# Designing a minibinder for lipoprotein lppJ

The target is lipoprotein lppJ from Actinomycetes, possibly a single domain of it.

Target sequence: MDRLHASPAAAVEHPAHPVSDQQTEAEVVEQAKRLVAVAGLQQATAGYLLLSCKDRDSPPYQGVVYLNFALPAAHPDTSFAGIFEHIAATLAAHGWQQGRPPNHMFGKTLSKDGVTAVIYRDDDQPGVGVVRLYGQCRDTTDHRTDTTGWADVTAQIR

Starting binder sequence: MTEEELEEIVRTNPKYRKLYEALMKVLDEYKDVNEIVKQLVKLFEGFTQDDVDQIFNMVLDVLSGDDSEELERLKKIWKRVQHRRFRLWMRR

Co-folded model of the target and the binder:
Amino acid sequence: MDRLHASPAAAVEHPAHPVSDQQTEAEVVEQAKRLVAVAGLQQATAGYLLLSCKDRDSPPYQGVVYLNFALPAAHPDTSFAGIFEHIAATLAAHGWQQGRPPNHMFGKTLSKDGVTAVIYRDDDQPGVGVVRLYGQCRDTTDHRTDTTGWADVTAQIR
Amino acid sequence: MTEEELEEIVRTNPKYRKLYEALMKVLDEYKDVNEIVKQLVKLFEGFTQDDVDQIFNMVLDVLSGDDSEELERLKKIWKRVQHRRFRLWMRR
């Protein structure tokens, strides 16, 4: 079963074009940078990690960026739904394709060049928007013993 | 994923067994989502976010297509756990 990606299960088992750890990170972080620039997201902070595309920590992996940004100052008449509709429309005008959220996620979902972004509001922080970006499941390097958390990529996406 | 597959993973993998047991215990013990999130963030300390995401995804797979209210509640809990853990990481 595809977990947090849009690829068919067979493609997850045997990626056609495996990539290095470095390329895995670069592809998703560079798309995060482009998304931030195109959508004009303010005060973005971001962390990067690998996520197994399979059960039990097994390769292959996808790169994932967790990104928070400051929402525009809310006016009583401006809904958060309208803000995210505007972000989605702006991304669509720059080549992102709107789609359905993968797996058990929800939010405005757009994809470009094999990277899927899911965009929504942080329920705990009313002035904070969230983007989760998921790369392709192409990293076949074995990370089953890796216990590292996020890596700070904030400087790379600004 | 089937319930049988999840049970096999939990039985054979001590890391996922610890995460699963913590998740089920907190969901059974507390009803308030705010308190559930607080307790899970505490109990999940020392696990990577991939570990946490894997156990939530497996449980949600087992529940999917059945009880939409419980499914949506668990998705909300997972999302808030992710946000809280990421926020704590950003502050260190």

All structures here are computed, and every verdict on binding is a prediction from a modelled interface, not a measurement.

## Design 1

What happens with proline in place of Met58 and glutamate in place of Asp61, both in the binder's helix 4?

Result: The modelled interface deteriorates sharply from the starting baseline, and the binder cannot be placed with confidence. Asp61 normally hydrogen-bonds to the target's His104, while Met58 has no steady partner. Proline may disrupt the helix, though glutamate could contribute.

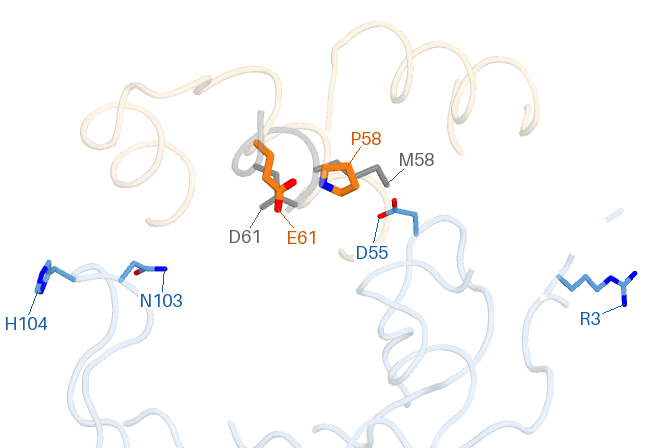
Glu61 and Pro58 with target Asn103 and His104, showing old side chains in gray, new ones in orange and target residues in blue. Each close-up shows one of several predicted models, with close polar atoms joined by dashes; the discussion ignores those that don't recur across predictions.

## Design 2

How does the binder fare with isoleucine in place of its N-terminal Met1 and leucine in place of Asn57 in helix 4?

Result: The modelled interface holds about level, and the baseline stays. Position 1 only grazes the target either way. Leu57 trades faint contact with target Asn103 and His104 for hydrophobic packing on target Leu4, without a net benefit.

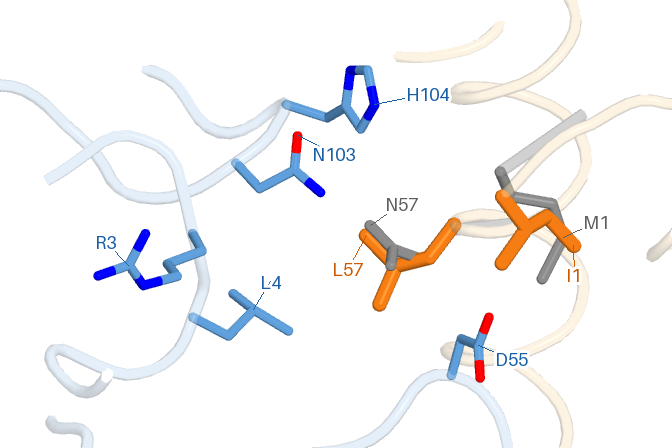
Leu57 and Ile1 with target Leu4, Asp55, Asn103 and His104.

## Design 3

What follows from alanine in place of Lys75 and leucine in place of Phe86, both in helix 5?

Result: This design is far less likely to bind, by the model, and has no reliable placement. In the baseline, Lys75 rests on target His104, and Phe86 covers target Ala46, Gly47, Tyr66, Asn68 and Trp150. Leucine probably cannot fill that broad patch as a flat ring does, but its effect is not isolated.

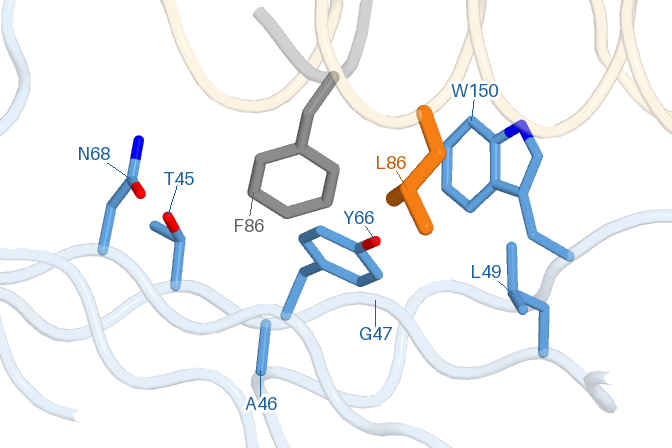
Leu86 with target Ala46, Gly47, Tyr66, Asn68 and Trp150.

## Design 4

What about alanine in place of Glu8 in helix 1, with glutamate in place of Gln54 in helix 4?

Result: The pair makes a much poorer predicted binder. Position 8 stays clear of the target. Glu54 forms a salt bridge with target Arg3 but loses glutamine's hydrogen bond to the backbone of target Lys54, and binder His83 leaves target Tyr120. That backbone may need a hydrogen-bond donor, which charged glutamate lacks.

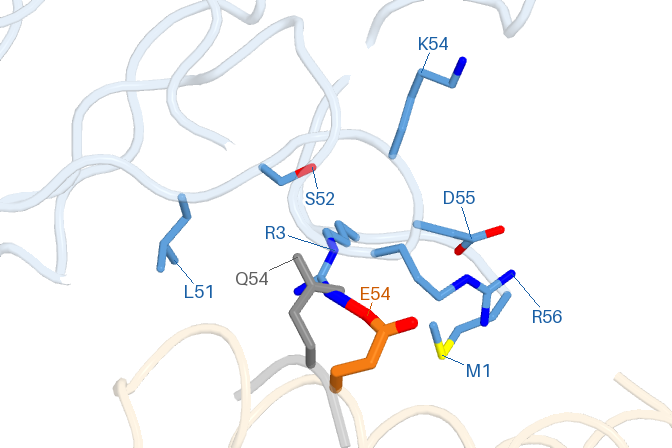
Glu54 with target Arg3, Lys54, Asp55 and Arg56.

## Design 5

How do isoleucine in place of Leu60 in helix 4 and asparagine in place of Phe86 in helix 5 perform?

Result: The modelled interface deteriorates severely, leaving the binder's position uncertain. Leu60 normally packs against target His104, and isoleucine is chemically similar. Small, polar asparagine is the likelier cause, being a poor substitute for a ring against target Tyr66 and Trp150.

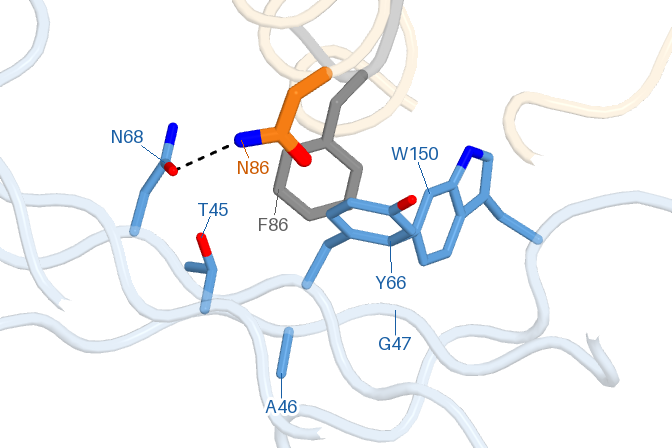
Asn86 with target Ala46, Gly47, Tyr66 and Trp150.

## Design 6

What is the effect of histidine in place of Asp53 in helix 4 and methionine in place of Arg85 in helix 5?

Result: By the model, binding becomes much less likely. His53 keeps the hydrogen bond to target Tyr66 and adds contacts with target Asp2 and Leu51, while Met85 loses a faint touch on target Trp150. Elsewhere, binder Tyr16 and Asp50 stop packing on target Arg56 and Leu51, respectively. New contacts with the target's N-terminus apparently do not compensate.

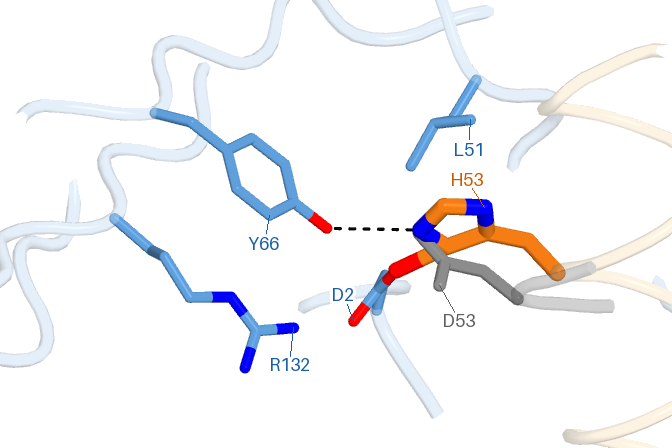
His53 with target Asp2, Leu51 and Tyr66.

## Design 7

What comes of glutamine in place of Tyr16 in helix 2 and phenylalanine in place of the C-terminal Arg92?

Result: This is a far poorer predicted binder. Tyr16 packs on target Arg56 and hydrogen-bonds to target Asp57, whereas Gln16 bonds only to the backbone of target Asp55. Phe92 gives up a marginal contact with target Trp150. Losing the ring against arginine's flat, charged group plausibly matters more.

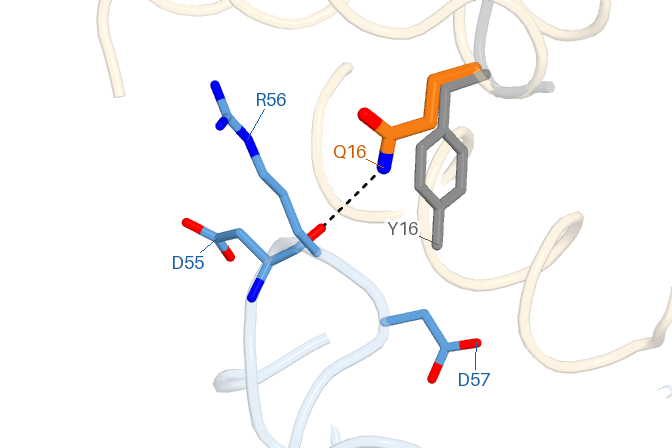
Gln16 with target Asp55, Arg56 and Asp57.

## Design 8

How does the model respond to tyrosine in place of both Leu60 in helix 4 and Arg85 in helix 5?

Result: The modelled interface deteriorates greatly, and no dependable arrangement emerges. In the baseline, Leu60 lies against target His104 and Arg85 brushes target Trp150. A bulky ring might crowd either site, but the cause is unresolved.

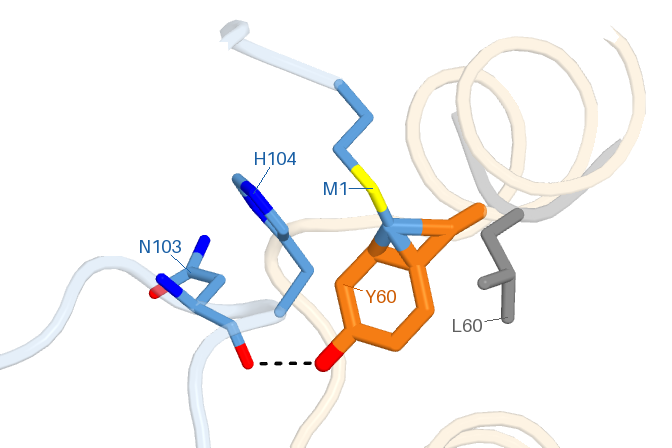
Tyr60 with target Met1, Asn103 and His104.

## Design 9

What happens in helix 4 with glutamate in place of Asp50 and serine in place of Asp51?

Result: The design is much less likely to bind, by the model. Both aspartates sit near the like-charged target Asp57. Ser51 removes its charge, but Glu50 stays close, keeping target Leu51 and reaching target Ser52. Binder Tyr16 loses its packing on target Arg56, and binder His83 its hydrogen bond to target Asp122, which may outweigh the local gains.

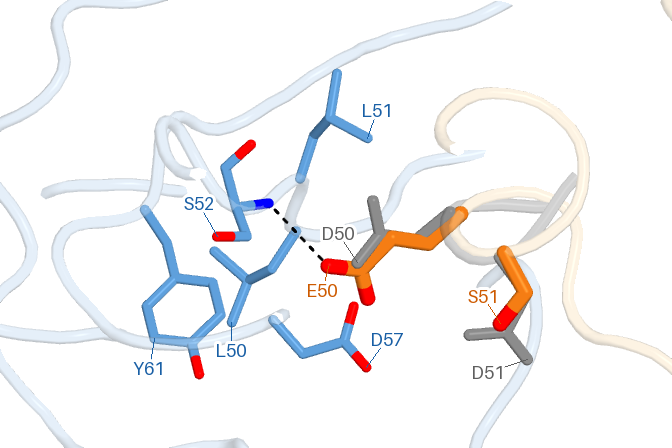
Glu50 and Ser51 with target Leu51, Ser52 and Asp57.

## Design 10

What do serine in place of Leu60 in helix 4 and histidine in place of Lys75 in helix 5 do?

Result: They give a poorer predicted binder. Both original side chains pack on target His104. Short Ser60 makes no lasting contact, and His75 moves to target Met105, suggesting a cost to leaving His104 less covered.

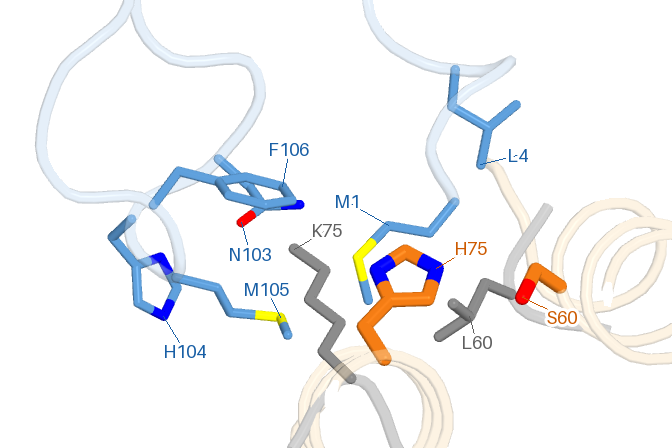
His75 and Ser60 with target His104, Met105 and Phe106.

## Design 11

What about tyrosine in place of the N-terminal Met1, with glutamate in place of Asp51 in helix 4?

Result: The modelled interface deteriorates markedly. Tyr1 packs on target Pro8, where methionine only skims target Arg3 and Asp55. Glu51 is no longer close to the like-charged target Asp57. These contacts do not explain the decline.

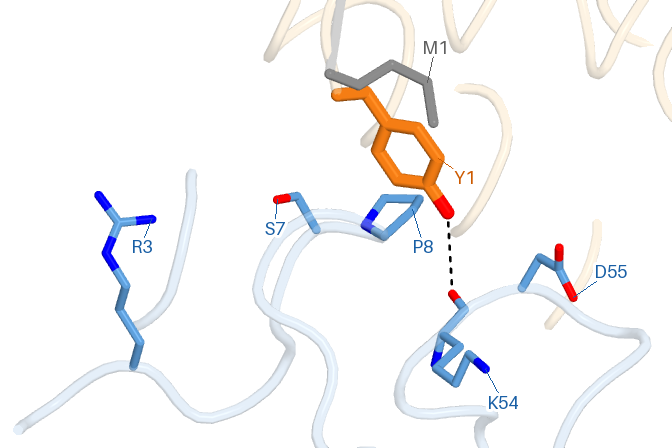
Tyr1 with target Arg3, Pro8 and Asp55.

## Design 12

How does the binder fare with valine in place of Ile9 in helix 1 and aspartate in place of Asn13 in the following loop?

Result: The modelled interface improves, and this design becomes the baseline. Val9 still packs on target Arg56, and position 13 still has no steady partner. The gains lie elsewhere: binder Met58 packs on target Arg56, while binder Asp50 and His83 hydrogen-bond to target Ser52 and Arg132, respectively. A subtle repositioning may be responsible, but neither change can be credited alone.

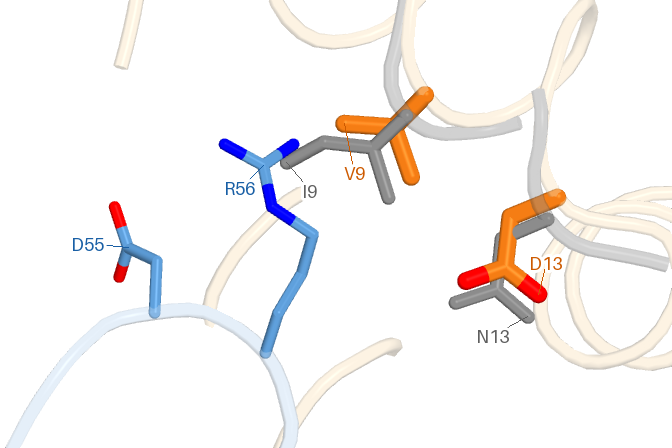
Val9 and Asp13 with target Asp55 and Arg56.

## Design 13

What follows from asparagine in place of Asp50 in helix 4 and methionine in place of Lys79 in helix 5?

Result: This is a better predicted binder, and both changes join the baseline. Asn50 keeps target Leu51 and the backbone hydrogen bond to target Ser52, without a like charge beside target Asp57. Met79 gives up a salt bridge to target Asp123 but adds target Met105 to its packing on Phe106 and Tyr120. Binder Trp78 now packs on target His104 and Met105, and binder Gln49 hydrogen-bonds to target Tyr66. Less repulsion and fuller hydrophobic contact may both help.

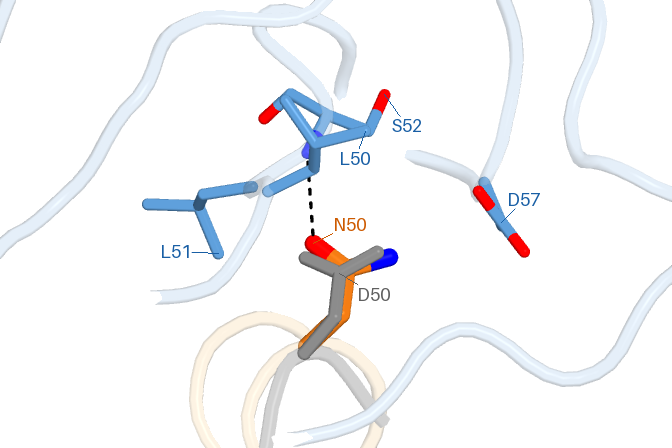
Asn50 with target Leu51, Ser52 and Asp57.

## Design 14

What happens in helix 5 with histidine in place of Arg84 and valine in place of Trp89?

Result: Binding is less likely than for the new baseline, by the model. His84 loses arginine's salt bridge to target Asp124. Val89 retains target Trp150 but not the Ala151 and Asp152 that tryptophan also covers. Lost charge and lost surface could each contribute.

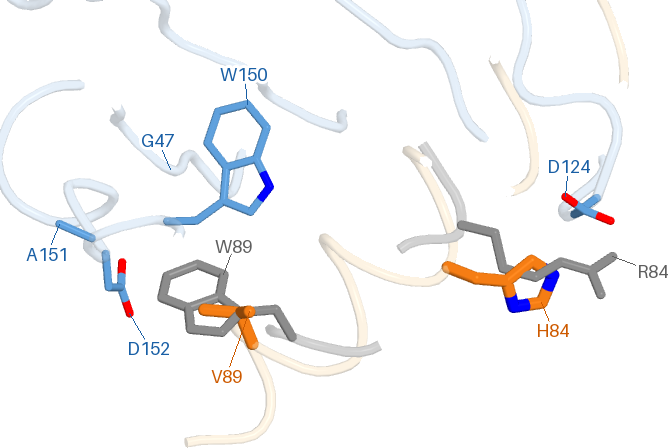
Val89 and His84 with target Asp124, Trp150, Ala151 and Asp152.

## Design 15

How do phenylalanine in place of Met58 in helix 4 and threonine in place of Met79 in helix 5 perform?

Result: The modelled interface deteriorates. Phe58 firms up a faint contact with target Asp55. Thr79 keeps target Phe106 and Tyr120 but loses Met105, perhaps because it is too short. Binder Gln49 also loses its hydrogen bond to target Tyr66.

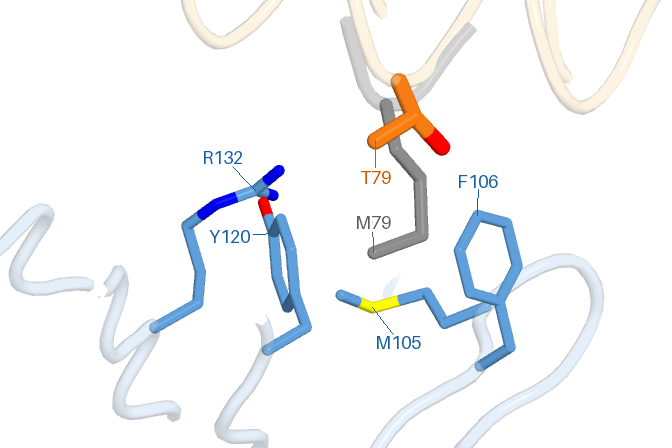
Thr79 with target Met105, Phe106 and Tyr120.

## Design 16

What comes of isoleucine in place of Leu60 in helix 4 and aspartate in place of His83 in helix 5?

Result: The outcome is a poorer predicted binder. Ile60 preserves the packing on target His104. His83 hydrogen-bonds to target Asn68 and packs on Val130, whereas Asp83 turns to target Tyr120 and forms a salt bridge with Arg132. That charge pair apparently does not replace the ring's fit.

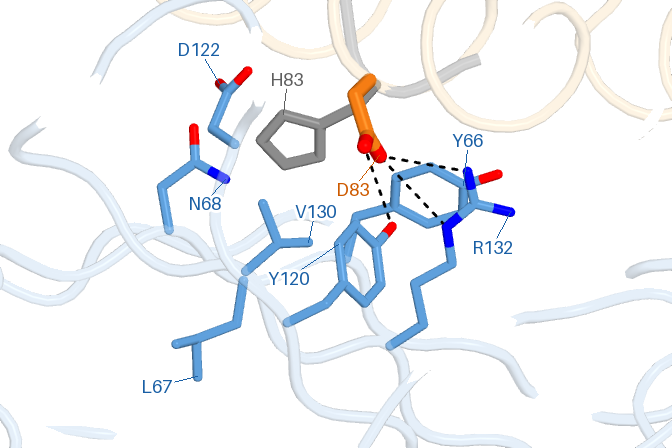
Asp83 with target Asn68, Tyr120, Val130 and Arg132.

## Design 17

What about lysine in place of Gln54 in helix 4, with glutamine in place of Arg87 in helix 5?

Result: The design is about as likely to bind, by the model, and the baseline stays. Like glutamine, binder Lys54 hydrogen-bonds to the backbone of target Lys54 and packs on target Asp55 and Arg56, fitting the idea that a donor suits this loop. Gln87 exchanges salt bridges with target Asp122 and Asp124 for hydrogen bonds to target Asn68, Asp122 and Gln125. Opposing effects could be cancelling.

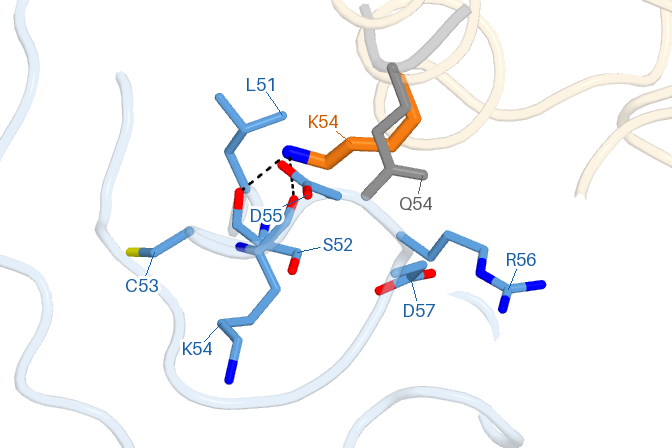
Binder Lys54 with target Ser52, Lys54, Asp55 and Arg56.

## Design 18

What is the effect in helix 5 of tyrosine in place of Lys75 and valine in place of His83?

Result: The modelled interface deteriorates. Tyr75 shifts from target His104 to Met105, and binder Leu60 also lets go of His104. Val83 packs on target Tyr120, Asp122 and Val130 but cannot supply histidine's hydrogen bond to target Asn68. Either loss may matter.

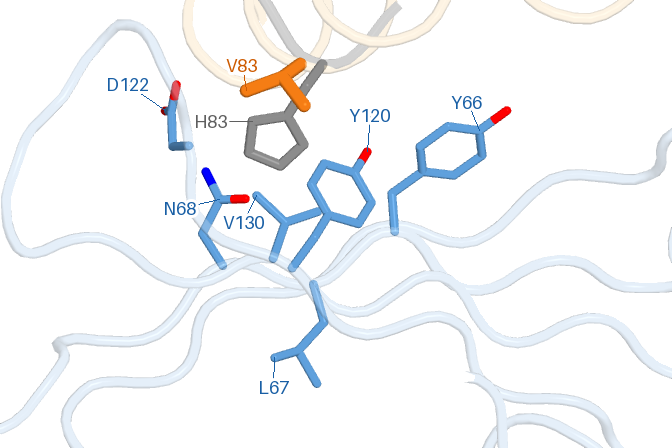
Val83 with target Asn68, Tyr120, Asp122 and Val130.

## What the target wants from a binder

Design 13 is the best overall, carrying Val9, Asp13, Asn50 and Met79. It is a far better predicted binder than the start, and its interface is modelled with confidence.

Final binder sequence: MTEEELEEVVRTDPKYRKLYEALMKVLDEYKDVNEIVKQLVKLFEGFTQNDVDQIFNMVLDVLSGDDSEELERLKKIWMRVQHRRFRLWMRR

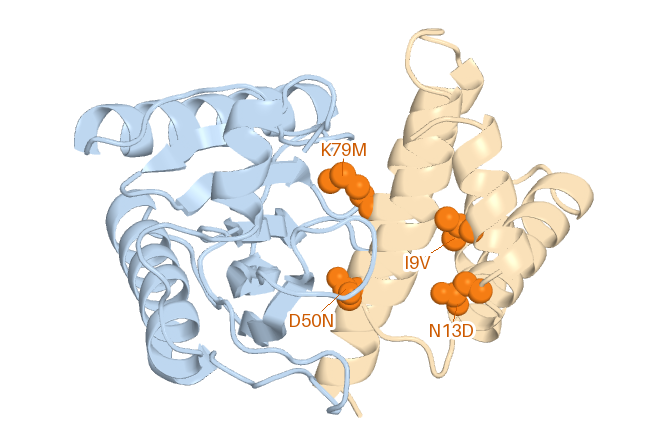
The whole final complex, with the target pale blue, the binder pale orange and side chains that differ from the start as orange spheres.

Because changes come in pairs, preferences at single positions are inferences. Binder helices 4 and 5 carry most of the interface. In helix 5, the predictions favor large aromatics at 86 and 89 beside target Trp150, a long hydrophobic side chain at 79 against target Met105, Phe106 and Tyr120, and histidine at 83 between target Asn68 and Val130. Arginines at 80, 84 and 87 complement the acidic loop around target Asp124, although glutamine at 87 appears tolerable.

Along the target's Leu51 to Asp57 stretch, the predictions favor neutral asparagine at binder position 50, a hydrogen-bond donor at 54, and tyrosine at 16 against target Arg56. They also favor keeping binder Leu60, Asp61, Lys75 and Trp78 around target His104, and binder Gln49 bonded to target Tyr66.

They argue against proline within helix 4, acidic side chains at binder positions 50, 54 and 83, and shrinking the aromatic anchors. An extra contact or salt bridge does not by itself raise predicted binding, especially when established contacts are lost in exchange.